A nanobody against a rhodanese-like domain, one step at a time

The target is a rhodanese-like domain-containing protein from a Saprospiraceae bacterium, and the binder is a nanobody of 114 residues. All the structures and outcomes here are predictions from a model, and none has been checked by experiment.

Target sequence: MRFLFSFFIIFVLFSCKNNVADTVITDQHQQSERQITTNEPITKNIEADEAKKMLESNPDIMVLDVRTPEETNQGILQKAIIIDIYDPGFNAKIDQLDKEKTYIVYCAAGGRSATACQMMTEKGFKKLYNLSGGYRAWNK

Starting design: QVQLVESGGGLVQVGGSLRLSCVVSGSISRFLLVGWYRQAPGKRREMVADININGIADYAGSVKGRFTISRDNAKKTSYLQMNNVKPEDTGVYYCRLLGGDHYWGQGTQVTVSS

In silico complex, binder last:
């Protein structure tokens, strides 16, 4: 697991300079720094029951299946996007996804999808849920 | 440069056991997902098992309960313990690493005999 803390290159004072264009530039610099420190991506494990409730409540939530074709030919979660984590084109296909949307990411048992979430977090995805127990837990 | 070298293949009797090893050489911090694939004659290469950096493993249905995948992150090594082998387990076994890029080993032959 690797978290690279980027250098905070843009830094200025937070004080009340409160007038004119000079103040606006300074405030934007400070606001950017504060936002950077609070803007970490969220990845968490979620159980099947809660994932089902989330999908019922918000149909805009995306579902990502990272399993092999042999597995997905046996069935997928409704409307899942299929991108096999072992596909050489995985990174390029993930880069085409909307990073501002919320994703529930799953595989058969939760291991591959946890890895996919880590890779997607590094690519700037904002909100990721790893389906604990994967497809197998969903169908029980 | 990252290289994967499989070992431990060979002839094994039906019902027997065999342990495959995959040693990853090279300077990597991205030993994220290690898997074992196999290819029987005339068939596509198929996933057998994989294991992520936190030790969460998954298995193809045909080997679950008989095979165990493990990893030693300090030695940059993955193992596939094959127990109660069956004739359909015959094939070339390949190690695969996902660590930013995709890497394959050269494969090691496993032959299950009656």

Residues are numbered sequentially along each chain, not by an antibody scheme. The nanobody starts with all three binding loops on the target. Leu33 in CDR1 lies against target Ile85, Tyr86 and Arg112. In CDR2, Asp50 and Asp58 form salt bridges with target Arg112, while Asn52 and Ile56 rest on target Gly111. From CDR3, Arg96 and His102 meet target Tyr86, and Leu98 reaches target Ile85 and Met119.

The first step is p.Ile53Val in CDR2, which, according to the structural model, leaves binding essentially unaffected. Neither side chain makes a lasting contact with the target, so trimming a methyl group here probably matters little. The starting design remains the best design so far.

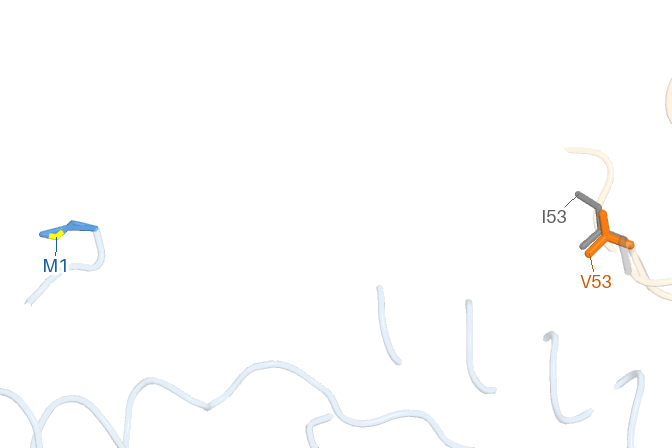
The p.Ile53Val site with target Met1, showing the old side chain in gray, the new one in orange and the target in blue. These views use one predicted model apiece and draw its polar contacts as dashes; the text follows the consensus of the predictions, so the two can differ.

Applied to this binder, p.Leu33Val in CDR1 is predicted to be highly detrimental. Leucine sits against target Ile85, Tyr86 and Arg112, but with valine the model finds no reliable binding arrangement. Valine is shorter and branches next to the backbone, so it may fit this spot poorly despite being similarly hydrophobic. Leu33 stays.

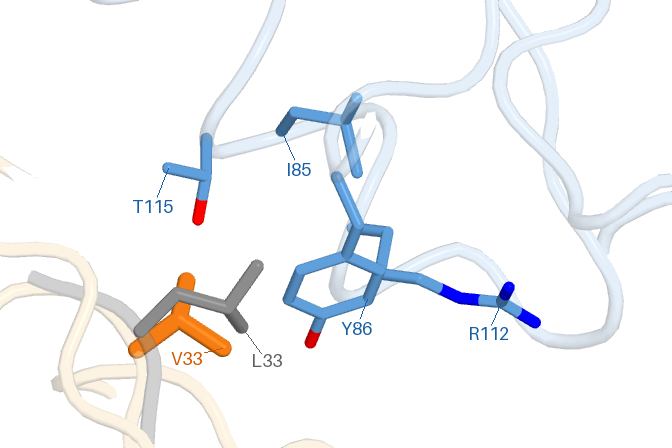
The p.Leu33Val site with target Ile85, Tyr86, Arg112 and Thr115.

Swapping in p.Leu32Asn, also in CDR1, is expected to make a weaker binder. Leucine only grazes target Thr115 and Gln118, and asparagine retains just a faint touch on Gln118. Such marginal contacts do not readily explain the loss. The mutation is dropped.

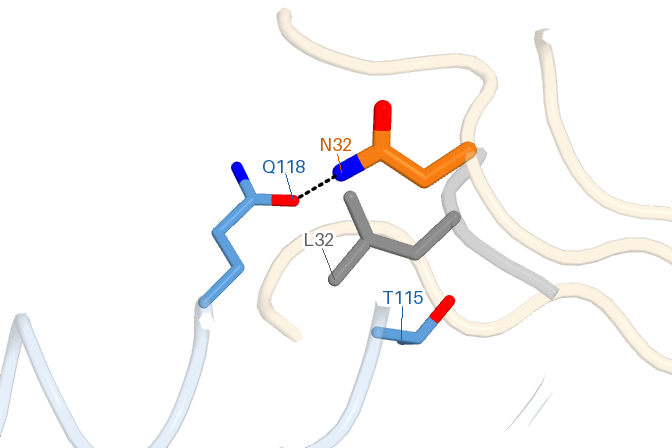
The p.Leu32Asn site with target Thr115 and Gln118.

With p.Asp50Ile in CDR2, the predicted interaction is severely undermined. Aspartate hydrogen-bonds to target Tyr86, pairs with the positive charge of Arg112 and lies against both. Isoleucine can supply neither the hydrogen bond nor the charge, which may be why the variant cannot be placed with confidence. Asp50 is kept.

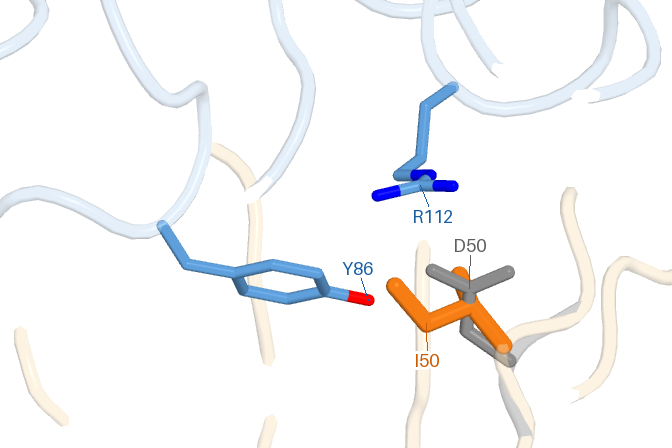
The p.Asp50Ile variant laid onto the earlier pose, with target Tyr86 and Arg112.

According to the model, p.Leu98Ile in CDR3 decreases binding. Leucine nestles against target Ile85 and Met119, whereas isoleucine contacts Tyr86 instead. The two side chains are isomers, which suggests that shape matters here as well as hydrophobicity. Leu98 stays.

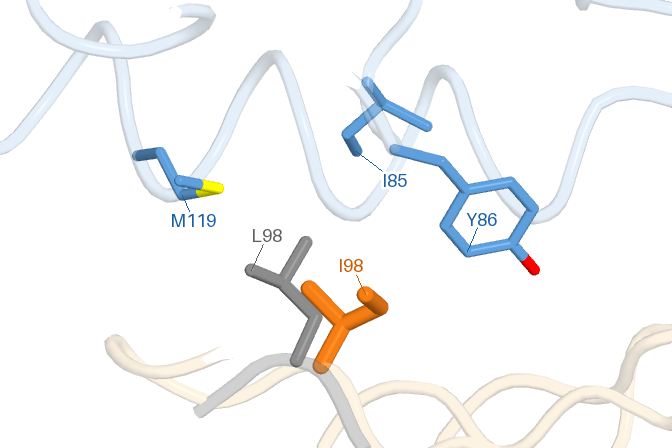
The p.Leu98Ile site with target Ile85, Tyr86 and Met119.

The CDR1 mutation p.Val34Pro is predicted to be very damaging. Valine has no steady contact with the target, yet the variant loses any dependable pose. Proline restricts the backbone and lacks an amide hydrogen, so it may distort the stretch that presents binder Leu33. It is not carried forward.

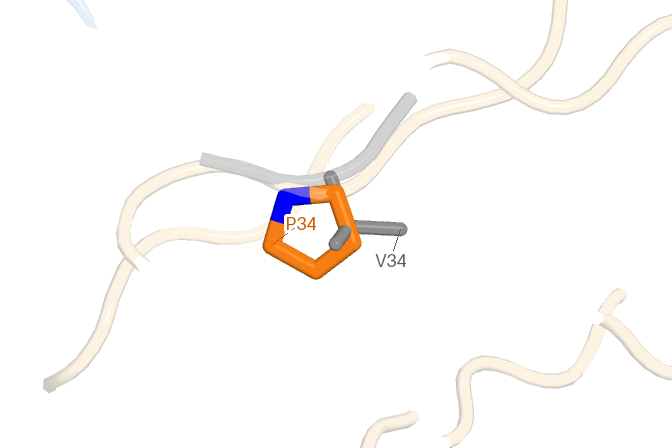
The p.Val34Pro variant laid onto the earlier pose, with no target residue near enough to draw.

Swapping in p.Asp58Ser in CDR2 together with p.Arg96Tyr in CDR3 should, by prediction, leave a much weaker binder. Asp58 forms salt bridges with target Arg112 and Arg136, though it also sits near the negative Glu71. Arg96 lies on target Tyr86 and hydrogen-bonds to its backbone. The variant has no convincing pose, and although the lost charge pairing is a plausible cause, the two mutations cannot be separated. Both are dropped.

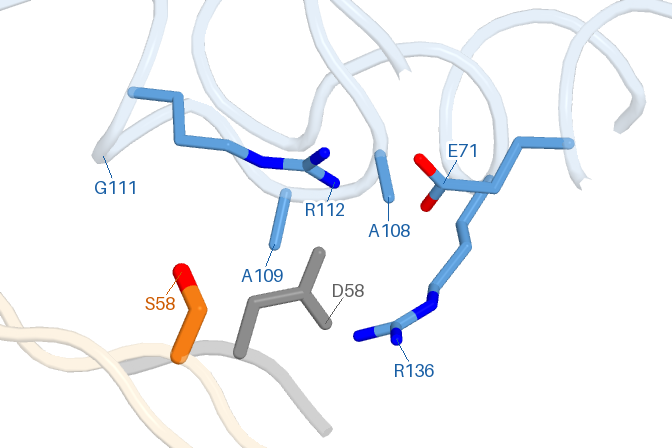
The p.Asp58Ser site with nearby target residues, including Glu71, Arg112 and Arg136.

With p.Asn52Leu in CDR2, the modelled interaction is badly weakened. Asparagine rests on target Gly111 and hydrogen-bonds to its backbone, which a glycine leaves easy to approach. Leucine cannot make that bond, a likely reason why no trustworthy pose emerges. Asn52 stays.

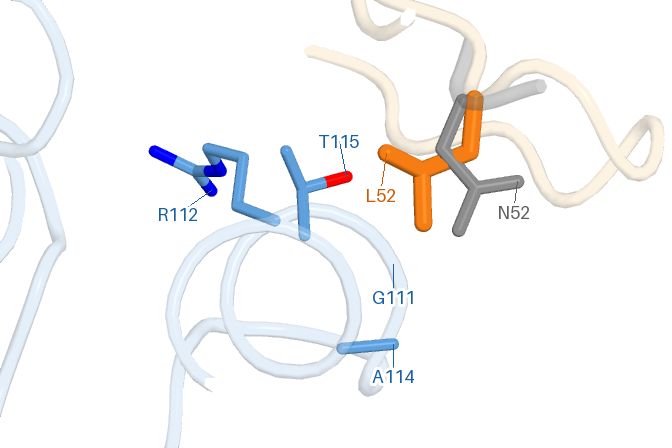
The p.Asn52Leu variant laid onto the earlier pose, with target Gly111, Arg112, Ala114 and Thr115.

According to the structural model, p.Asp50Phe in CDR2 combined with p.His102Arg in CDR3 greatly decreases binding. Both original residues touch target Tyr86, and the variant finds no clear position on the target. Losing the aspartate's link to target Arg112 could be enough, so this says little about Arg102 itself. Neither is kept.

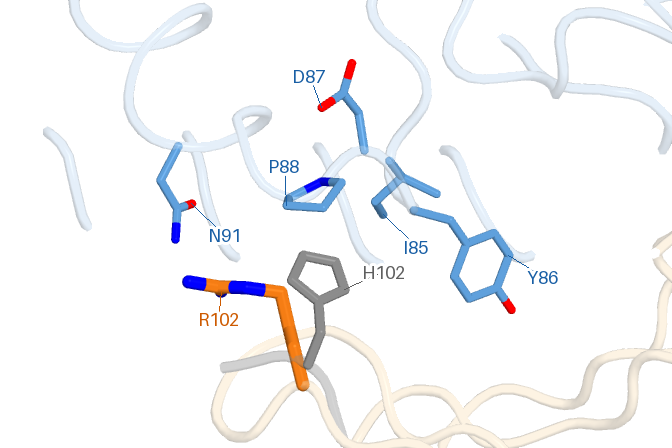
The p.His102Arg site, with the variant laid onto the earlier pose near target Tyr86, Asp87 and Pro88.

Applied together, p.Leu33Arg in CDR1 and p.Arg96Leu in CDR3 are predicted to be strongly detrimental. Again two neighbours of target Tyr86 change, and the pose becomes uncertain. An arginine at 33 would bring a long, positive side chain close to target Arg112, which could repel it, but either mutation may be responsible. The starting design still leads.

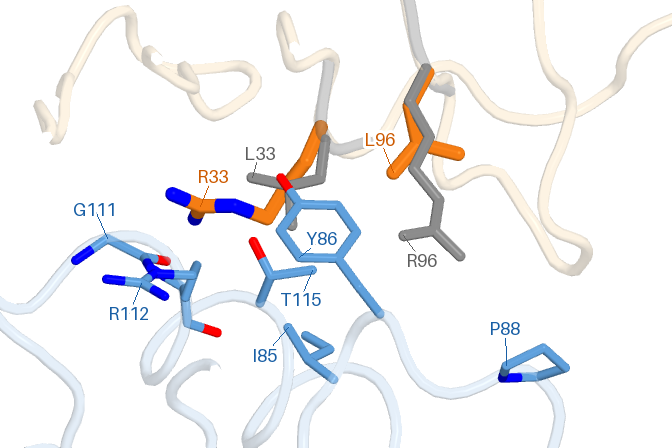
The p.Leu33Arg and p.Arg96Leu variant laid onto the earlier pose, with target residues including Tyr86 and Arg112.

Swapping in p.Asp50Trp is expected to leave a far weaker binder. The model cannot settle on a complex once a large, neutral ring replaces the carboxylate linking target Tyr86 and Arg112. Crowding may contribute, but the loss of that carboxylate is what all the replacements so far share. Asp50 stays.

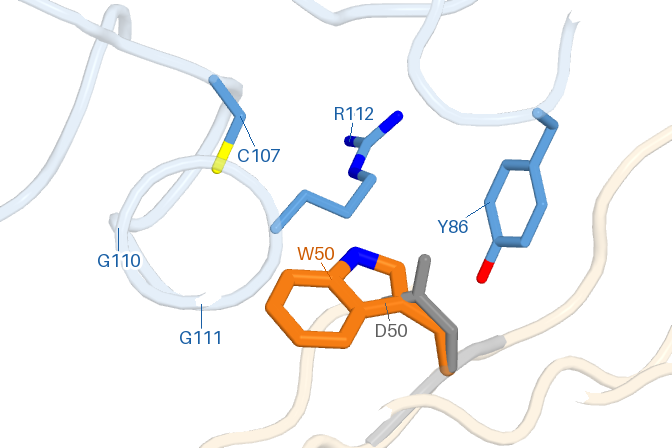
The p.Asp50Trp variant laid onto the earlier pose, with target residues including Tyr86, Gly111 and Arg112.

With p.Tyr59Leu in CDR2 and p.Arg96Phe in CDR3, the predicted interaction is reinforced. Tyr59 hydrogen-bonds through its backbone to target Arg136, which Leu59 only brushes. Phe96 gives up the arginine's hydrogen bond to the backbone of target Tyr86 but still lies against that residue. Ring-to-ring packing may suit this site, though neither mutation can be credited alone. The earlier tyrosine and leucine at 96 also came with other mutations, so they offer no clean comparison. This pair joins the best design so far.

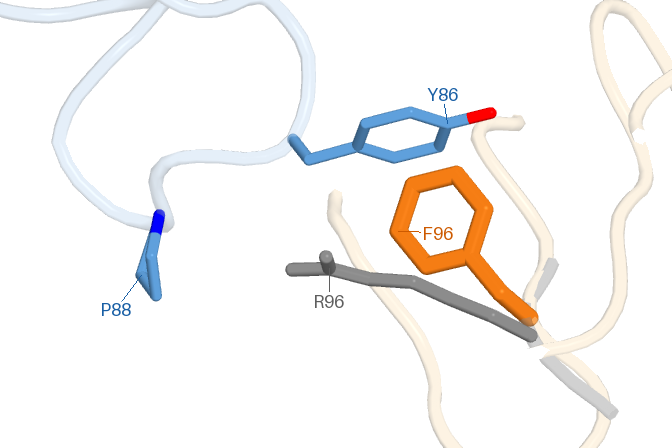
The p.Arg96Phe site with target Tyr86 and Pro88.

On this new background, the model says that p.Asp58Leu sharply decreases binding. The salt bridges to target Arg112 and Arg136 give way to glancing contacts. Binder Arg44 also loses a salt bridge to target Glu70, and Asp50 its packing on Arg112, although His102 gains contact with target Phe90. Pairing with the arginines seems to outweigh any repulsion from target Glu71. Asp58 is retained.

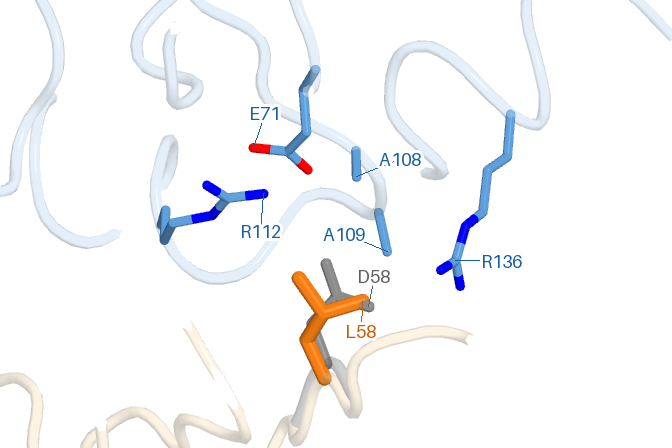
The p.Asp58Leu site with target residues including Glu71, Arg112 and Arg136.

Applied to this binder, p.Leu98Pro is predicted to be very harmful. Proline touches target Ile85 and Tyr86 but no longer reaches Met119. Binder Leu32 gains contact with target Gln118, while His102 comes off Tyr86 and the Arg44 salt bridge to Glu70 disappears. A constrained backbone may be reshaping CDR3. Leu98 stays.

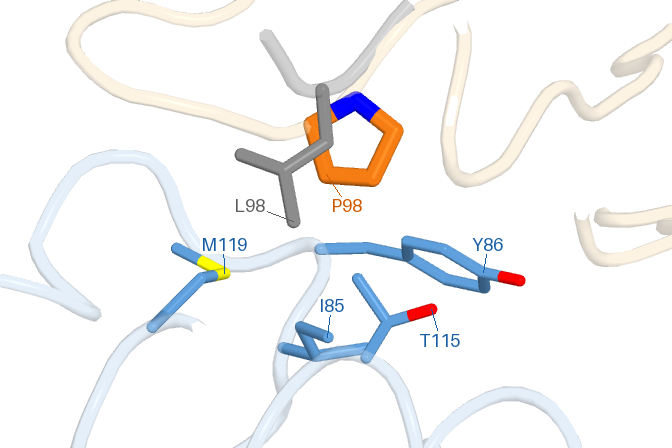
The p.Leu98Pro site with target Ile85, Tyr86, Thr115 and Met119.

Swapping in p.Leu33Asp is expected to make a stronger binder. Where leucine offers only packing against target Ile85, Tyr86 and Arg112, aspartate lies against Tyr86 and Thr115 and hydrogen-bonds to both. Binder Met47 also gains contact with target Thr68 and Arg112, and Leu98 with Tyr86. Aspartate branches at the same carbon as leucine, unlike valine, so it may preserve the fit while adding polar partners. The mutation becomes part of the best design so far.

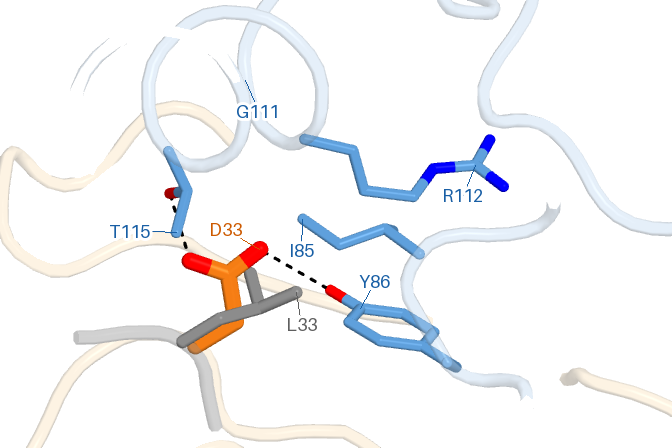
The p.Leu33Asp site with target residues including Tyr86, Arg112 and Thr115.

With p.Ala57Gly in CDR2 and p.Leu98Lys in CDR3, the modelled interaction is heavily undermined. Position 57 skims target Ala109 either way. Lys98 keeps contact with target Tyr86 but trades packing on Ile85 for a hydrogen bond to its backbone. The nanobody shifts, Asn52 loses its packing on target Gly111, and His102 loses hydrogen bonds to the backbone of target Ile85 and Asp87. A charge may be unwelcome beside Ile85, or glycine may loosen CDR2. Both are dropped.

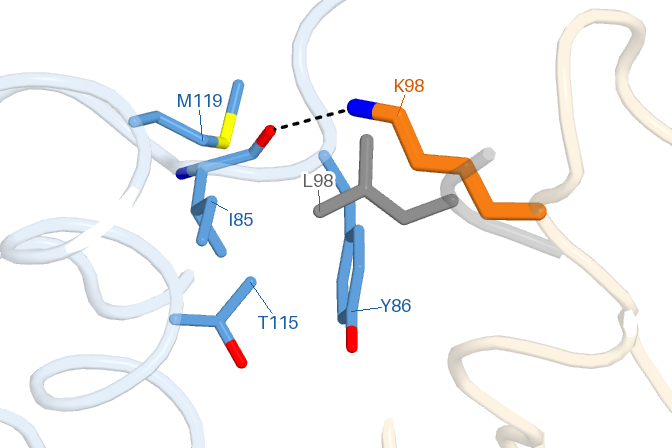
The p.Leu98Lys site with target Ile85, Tyr86, Thr115 and Met119.

According to the structural model, p.Asp50Asn greatly decreases binding. Asparagine preserves the hydrogen bond and packing with target Tyr86 but loses its hold on Arg112. Binder Asp33 also loses packing on Tyr86, and Met47 on Thr68, while Asp58 moves away from Glu71. Because the side chain is nearly the same size, this comparison points to the negative charge as the key feature. Asp50 stays.

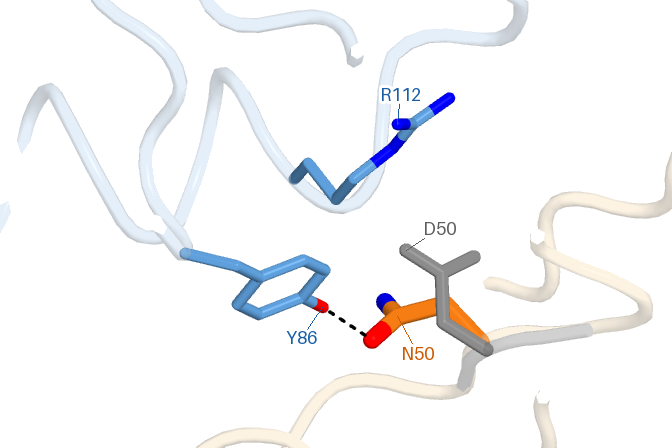
The p.Asp50Asn site with target Tyr86 and Arg112.

Applied together, p.Asp50Glu and p.Ile56Val in CDR2 are predicted to be severely detrimental, and no reliable pose is found. Glutamate keeps the charge but may overshoot the spot between target Tyr86 and Arg112, while valine shortens the side chain resting on target Gly111. Either could be the cause, and neither is kept.

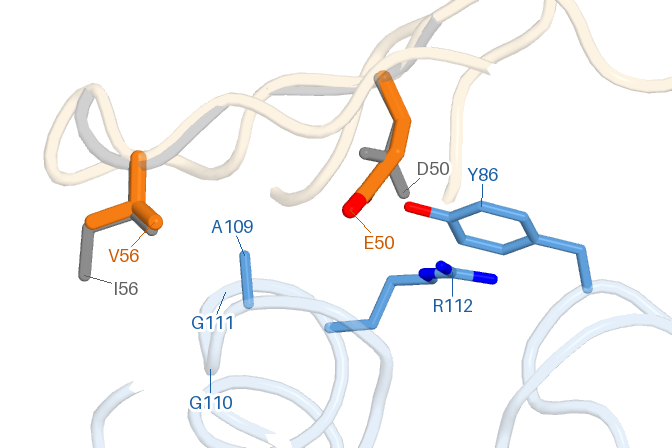
The p.Asp50Glu and p.Ile56Val variant laid onto the earlier pose, with target residues including Tyr86, Gly111 and Arg112.

The best design overall carries p.Leu33Asp, p.Tyr59Leu and p.Arg96Phe. It is predicted to bind far better than the start, with a confidently modelled interface.

Final design: QVQLVESGGGLVQVGGSLRLSCVVSGSISRFLDVGWYRQAPGKRREMVADININGIADLAGSVKGRFTISRDNAKKTSYLQMNNVKPEDTGVYYCFLLGGDHYWGQGTQVTVSS

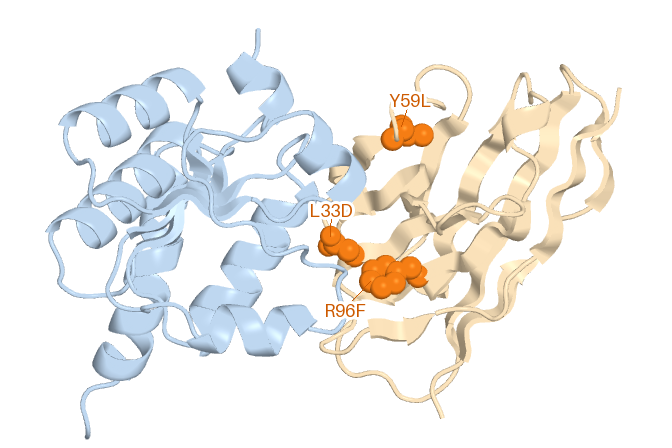
The final complex, with the target in pale blue, the binder in pale orange and the changed side chains as orange spheres.

The predictions favor a binder that surrounds target Tyr86 and complements the positive charge of target Arg112 and Arg136. Binder Asp33 and Asp50 hydrogen-bond to Tyr86, while Tyr37, Met47, Phe96, Leu98 and His102 pack around it. Short acidic side chains are preferred at 33, which also bonds to target Thr115, and at 50 and 58, which pair with the arginines. Position 52 suits asparagine, bonding to the backbone of target Gly111. Leucine is favored at 98, against target Ile85, and at 32, which ends up against target Thr115 and Met119. Phe96 and Leu59 are supported only as a pair.

The same predictions argue against removing the charge at 50 or 58, putting proline at 34 or 98, and making position 52 hydrophobic. They also warn against assuming that a similar residue is safe, since valine at 33, isoleucine at 98 and asparagine at 50 are all expected to weaken binding.